Nanobody variants against a helix-turn-helix protein

The target is a helix-turn-helix domain-containing protein from Actinomycetes.

Target sequence: MREQTPTLDEIRGWPATVSVVQAARALGISRATFYRLIAANQAPVRVIDFMTTKRVVTNSIIRLLEAE

Starting nanobody, numbered sequentially along the chain: QVQLVESGGGLVQAGGSLRLSCAASGLDHRLGAMAWFRRAPGKEREFVAAIAIILRRTYYADSVKGRFTISRDHAKNTVSLQMNSLRPEDTAVYYCAAAETFDHDIDGFESDVHYWGQGTRVTVSA

Predicted complex (target, then binder):
Amino acid sequence: MREQTPTLDEIRGWPATVSVVQAARALGISRATFYRLIAANQAPVRVIDFMTTKRVVTNSIIRLLEAE
Amino acid sequence: QVQLVESGGGLVQAGGSLRLSCAASGLDHRLGAMAWFRRAPGKEREFVAAIAIILRRTYYADSVKGRFTISRDHAKNTVSLQMNSLRPEDTAVYYCAAAETFDHDIDGFESDVHYWGQGTRVTVSA
């Protein structure tokens, strides 16, 4: 399976929220690393907690990548 | 096909400075990390510095902390290594390295490297 990061154009086509796995791919890190950042309150994107899952706000990823 | 192209190597006196550059071409996405490794004659390749491309966090070998600075250029997948206060023991071939994903941990990072450059020689004379 390819570990290539998605392009910004691809991310612009994503739904309003995405999984932690998809978001980690967009950040160029593993899922495990992203969970570590979330737990340390160091995630650079907006994460929404549901009871059994986490979702990541797609626009917060886009804003991060556009800020350069 | 992905290529890493290094530049900026050369001969310099001890105490001097050099700036290395590396650009990745042949891809339309951002890499997870870019890094520099070096190999001195008769020695094993060793880690020098890395930067997480998207999150911009930097990592250094203890032997170069405070003297070397890795930075990301505005150009996609391009990094520089500013090397100050150079010593004869910094003499080596410096290799640009890149990985699609970076776990923000230097232990084991070399095995995660997907792409290597051909290297640029740095010689520091006494």

All structures and binding effects here come from computation, not measurement.

1. The first mutant carries F102→H and H114→D in the binder's CDR3, where F102 pairs backbones with target G28 and H114 grazes target E3. The prediction: a much better binder, which becomes the reference. D114 forms a salt bridge with target R2, while H102 adds a backbone hydrogen bond to target S30 and rests against target I29. Charge pairing plausibly helps, though the two mutations cannot be separated here.

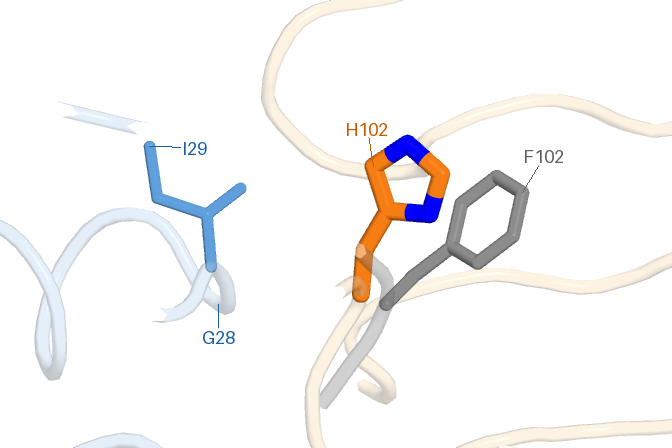
F102→H beside target G28 and I29, with the old side chain gray, the new one orange and target residues blue. In every panel, a dashed line is a polar contact in that particular model; the text goes by what most predictions agree on, which may be fewer bonds.

2. Next come I54→L, D103→Q and D112→A. In CDR2, I54 sits against target L27 and L65; in CDR3, D103 hydrogen-bonds to target S30, T33 and R36, and D112's backbone to target R2. In our computational screen, this set is predicted to weaken binding greatly. No reliable bound structure emerges, perhaps because both hydrophobic and polar contacts are disturbed.

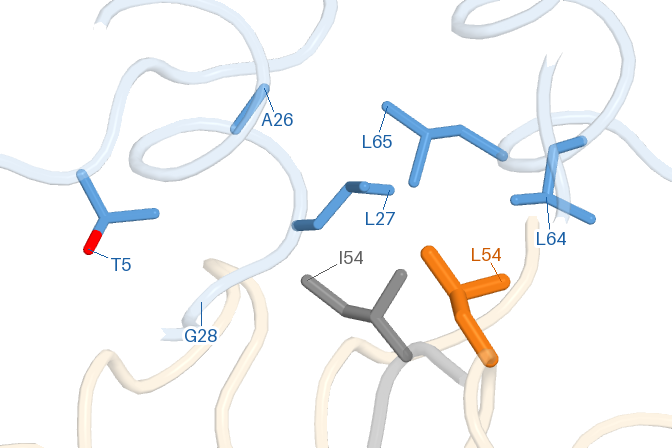
I54→L among target L27, L64 and L65.

3. R30→E and D103→L alter a CDR1 arginine that hydrogen-bonds to target T5 and L65, and the aspartate at target S30. After these mutations, the binder is expected to bind far more loosely. Its placement is uncertain, but leucine cannot make the aspartate's side-chain hydrogen bond, and glutamate may be repelled by target E68.

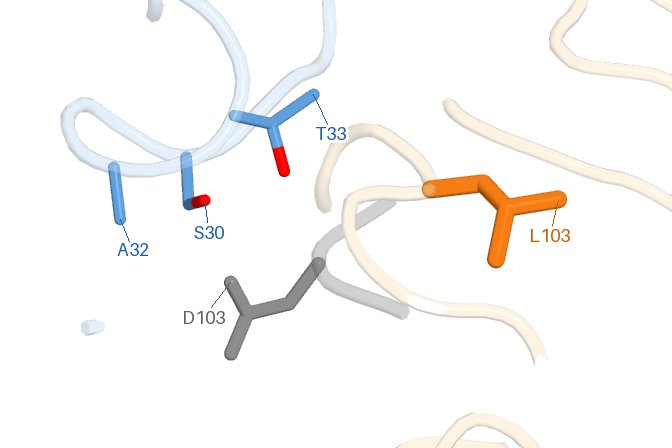
D103→L overlaid on the reference pose, near target S30, A32 and T33.

4. I54→F, H102→Y and D103→Y put large aromatic rings at positions contacting target L27 and L65, I29, and S30, respectively. Looking at this trio, the computed binding verdict is strongly unfavorable. The model cannot place the binder with confidence. Crowding is a reasonable guess, though no one ring can be blamed.

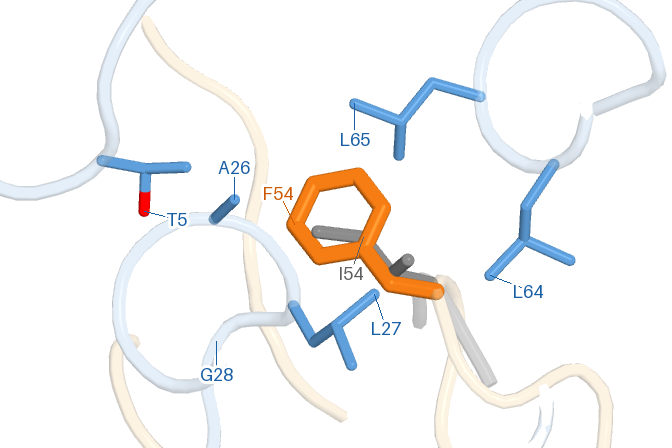
I54→F with target L27, L64 and L65.

5. H29→S, G32→S and G108→T replace a histidine lying against target Q4, a glycine skimming target G28 and a glycine with no lasting contact. As modelled, they leave the binder holding the target much less tightly. There is no dependable complex to inspect. Glycine permits unusual backbone angles, so replacing it may reshape CDR1 or CDR3.

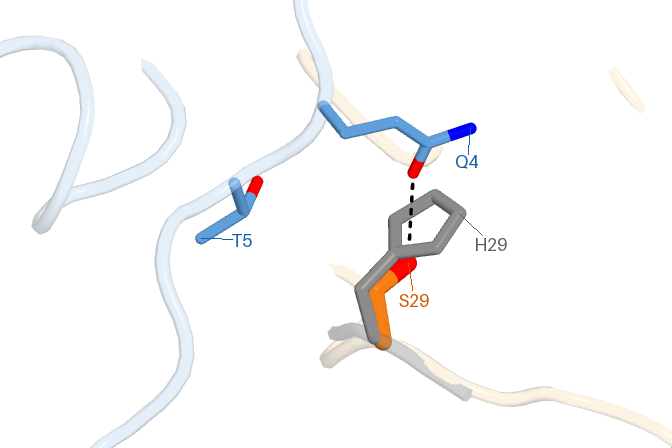
H29→S next to target Q4 and T5.

6. This mutant combines R30→H, G32→A and S111→Q. R30 reaches target T5 and L65, G32 lies by target G28, and S111's backbone bonds to target R2. The modelled result: a far worse binder, with no settled binding geometry. Histidine may lack the reach of arginine, and alanine may crowd the space beside the target backbone.

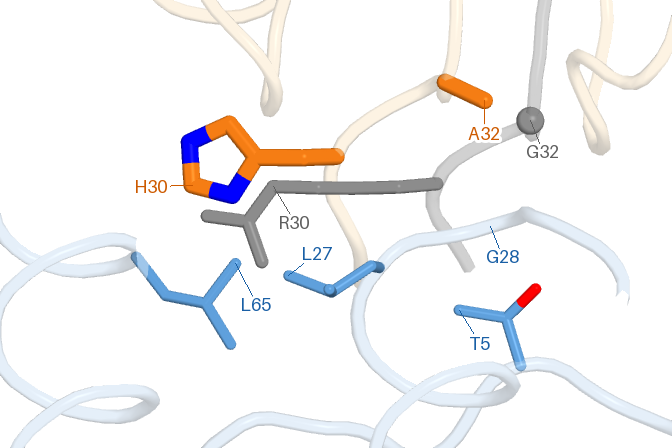
R30→H and G32→A near target T5, L27, G28 and L65.

7. H29→S, R56→K and H102→F change residues that respectively touch target Q4, form a salt bridge with target E68 and follow the target's G28–S30 loop. The screen predicts that they weaken binding sharply. The bound arrangement is unresolved, so contacts offer no explanation. H29→S is shared with mutant 5, making it a suspect.

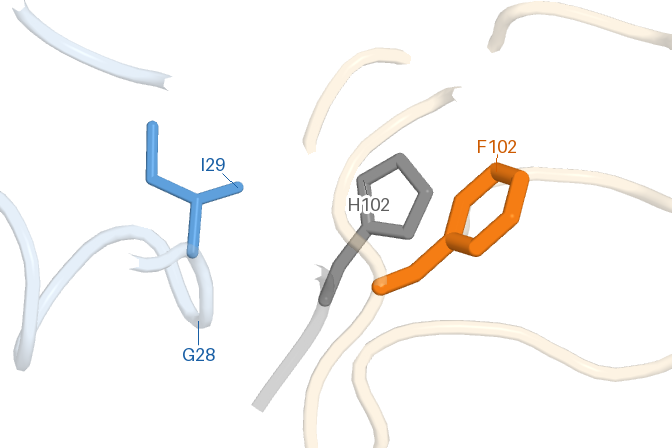
H102→F beside target G28 and I29.

8. D103→Q and V113→W affect the aspartate bonded to target S30, T33 and R36, and a valine that brushes target R2. With both in place, the binder is predicted to bind more loosely. Q103 loses those hydrogen bonds and only skirts the target, while W113 finds no steady partner. The site seems to suit a short acid better than a longer, neutral amide, though the tryptophan may also cost something.

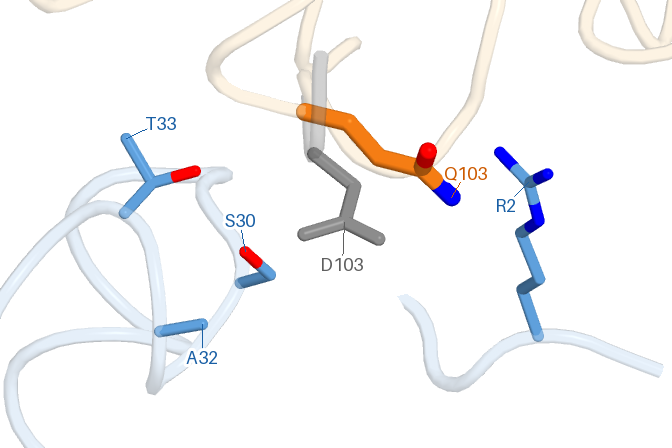
D103→Q with target R2, S30, A32 and T33.

9. R30→N, H102→F and H104→D change the arginine at target T5 and L65, the histidine on target I29 and a histidine with no stable contact. For this combination, the predicted verdict is favorable, and it becomes the reference. D104 hydrogen-bonds to target T33, and both D103 and D104 form salt bridges with target R36. F102 keeps the backbone pairing, while N30 loses target L65. The new charge pairing along the target helix probably outweighs that loss.

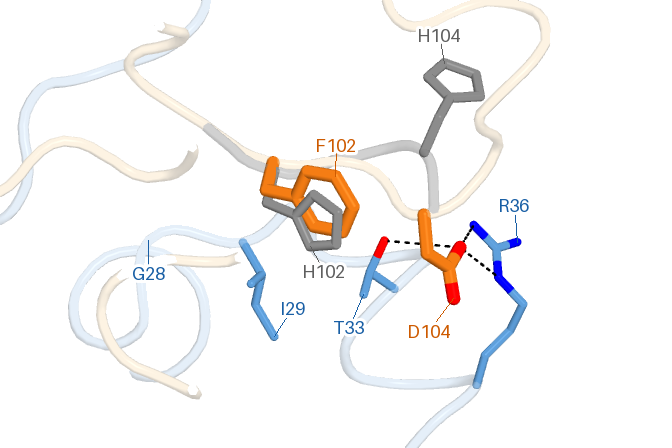
H102→F and H104→D facing target G28, I29, T33 and R36.

10. N30→R and V113→Q replace an asparagine held only by its backbone bond to target T5, and the valine near target R2. The pair is expected to leave the binder gripping more tightly, and this mutant is carried forward as the reference. R30 lies against target L65, bonds to that residue's backbone and forms a salt bridge with target E68; binder I54 also regains target L65. Since Q113 has no persistent contact, arginine's length and charge are the likelier cause.

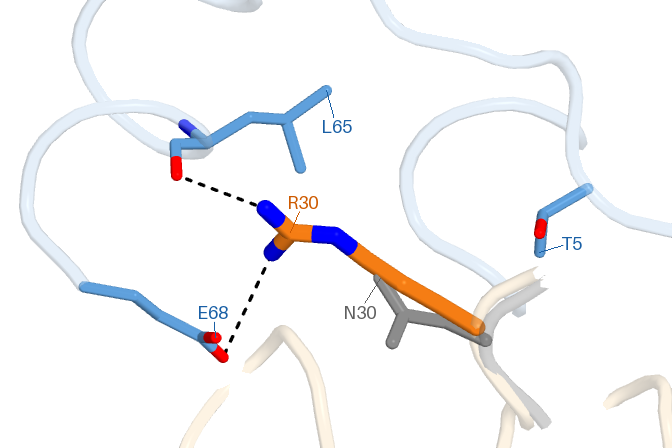
N30→R with target T5, L65 and E68.

11. H29→D and D112→N alter the histidine on target Q4 and an aspartate now salt-bridged to target R2. The expected result: a worse binder. D29 keeps only glancing contact, N112 disengages, and binder R30 loses its hydrogen bond to target L65. Removing a ring and a charge may loosen the modelled hold on the target's N-terminal segment.

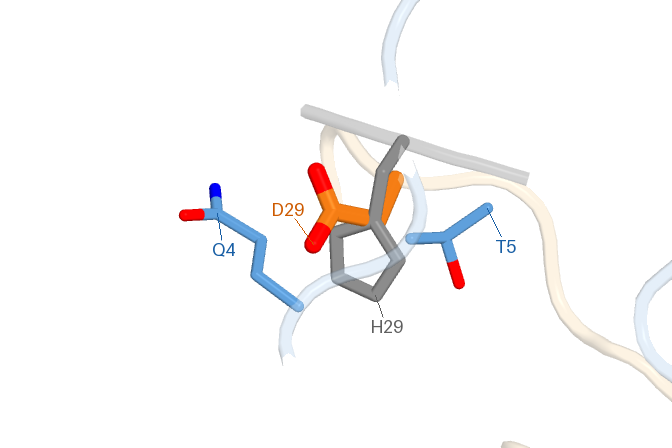
H29→D near target Q4 and T5.

12. H29→M, G32→Q and R57→T replace the histidine at target Q4, the glycine by target G28 and an arginine hydrogen-bonded to target Q42. In the screen, they are predicted to weaken binding substantially. Q32 gains contacts with target T5 and G28, but M29 and T57 hold nothing steadily, and binder R30 loses target T5 and L65. The glutamine may win its contacts by displacing the rest of CDR1.

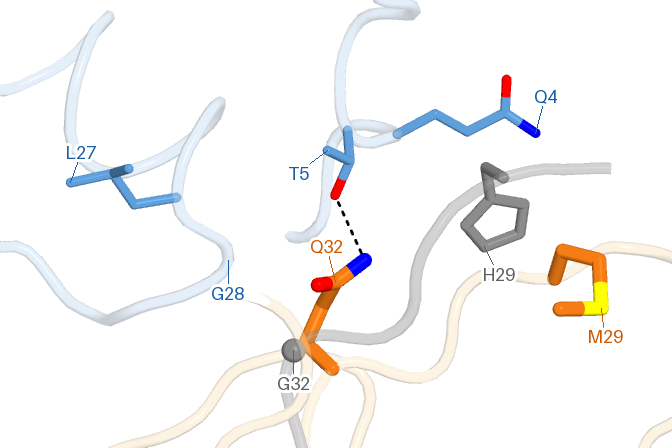
G32→Q and H29→M among target Q4, T5, L27 and G28.

13. R30→N and L55→G shorten the arginine reaching target L65 and E68, and remove a side chain nestled among target I29, L37 and P44. After both, the binder is predicted to bind much more loosely, and no trustworthy complex appears. Asparagine at position 30 is compatible with a defined interface in mutant 9, which points to the missing leucine as the larger problem.

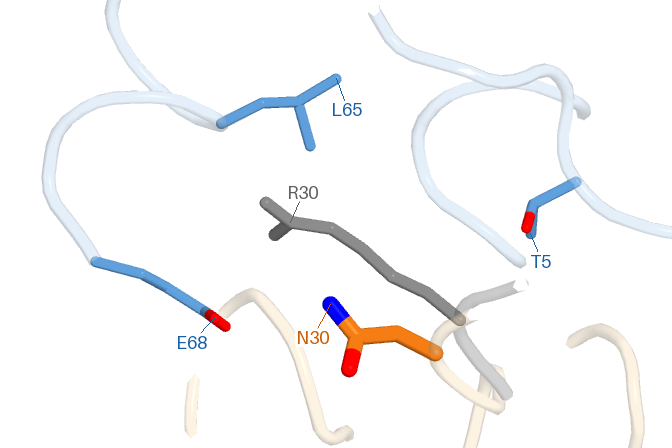
R30→N overlaid on the reference pose, with target T5, L65 and E68.

14. H29→D, L55→I and R57→I change the partners of target Q4, the target's I29/L37/P44 patch and target Q42. Taking the three together, the computed verdict is unfavorable. I55 meets target L27, I29 and P44, and I57 trades the hydrogen bond for packing against target L37. D29 hardly engages, and binder R30 loses target T5 and L65. As in mutant 11, an acid at position 29 may unsettle its neighbor.

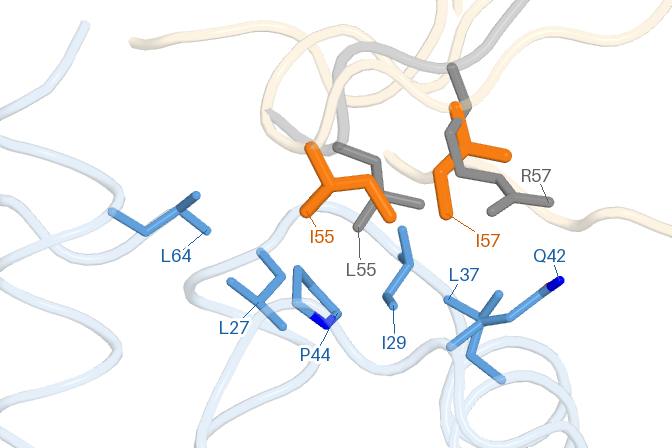
L55→I and R57→I around target L27, I29, L37, Q42 and P44.

15. L55→F and D105→N replace the leucine in that hydrophobic patch and an aspartate at the fringe of target R36. As computed, they leave the binder attached far less tightly. F55 keeps the leucine's partners and adds target L27 and L64, while N105 remains marginal, so the contacts do not explain the drop. The ring may fit with strain, or the lost charge may matter at a distance.

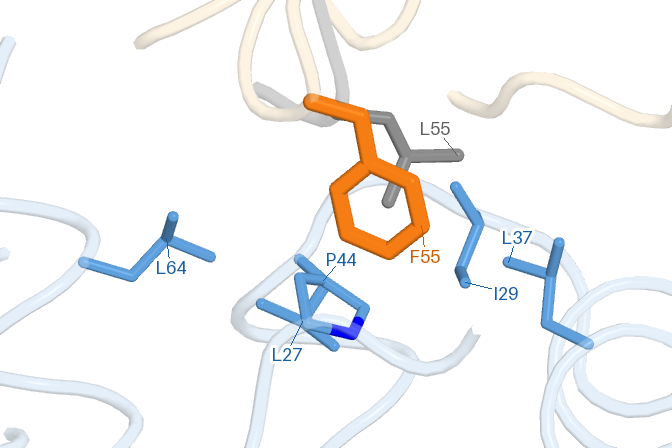
L55→F among target L27, I29, L37, P44 and L64.

16. D28→L, F102→S and D105→S change two aspartates that lightly touch target Q4 and R36, and the ring resting on target I29. The prediction: a much worse binder, whose position on the target is unclear. Serine can still offer backbone hydrogen bonds, so lost ring packing or lost negative charge is a plausible cause.

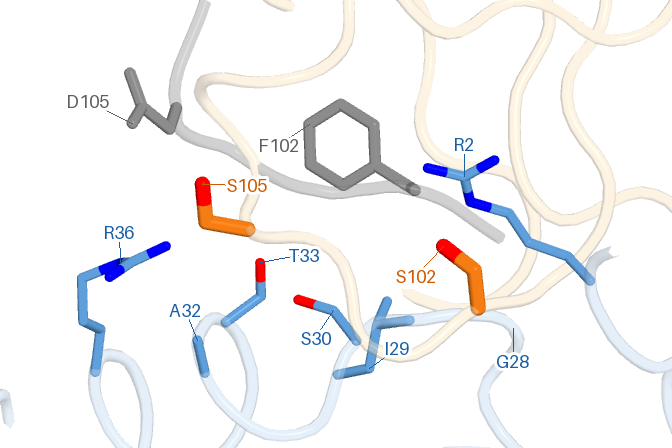
F102→S and D105→S overlaid on the reference pose, near target G28, I29, S30 and R36.

Mutant 10 ranks highest in the series and is predicted to bind far better than the start, from which it differs by H104→D, V113→Q and H114→D.

Its sequence: QVQLVESGGGLVQAGGSLRLSCAASGLDHRLGAMAWFRRAPGKEREFVAAIAIILRRTYYADSVKGRFTISRDHAKNTVSLQMNSLRPEDTAVYYCAAAETFDDDIDGFESDQDYWGQGTRVTVSA

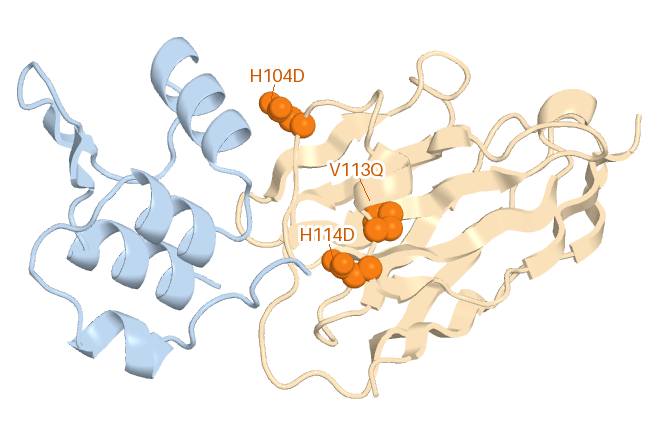
The whole final complex, with the target pale blue, the binder pale orange and side chains that differ from the start as orange spheres.

The predictions favor an acidic CDR3. Binder D103 and D104 hydrogen-bond to target S30 and T33 and share target R36, while another aspartate meets target R2 (D114 in mutant 1, D112 in the top design). Binder position 102 pairs backbones with target G28 and S30, and either phenylalanine or histidine can cover target I29.

In CDR2, they favor the medium-sized aliphatic I54 and L55 against the target's hydrophobic surface of L27, I29, L37, P44 and L65, with binder R57 bonding to target Q42. In CDR1, they favor H29 on target Q4, glycine at position 32, and the long, positive R30 reaching target L65 and E68. The binder's framework R72 also pairs with that glutamate.

Every mutant combines mutations, so single-position preferences remain inferences. Within that limit, the predictions argue against removing CDR3's acids, replacing H29 or G32, putting aromatic rings at binder positions 54 or 55, or stripping away L55's side chain.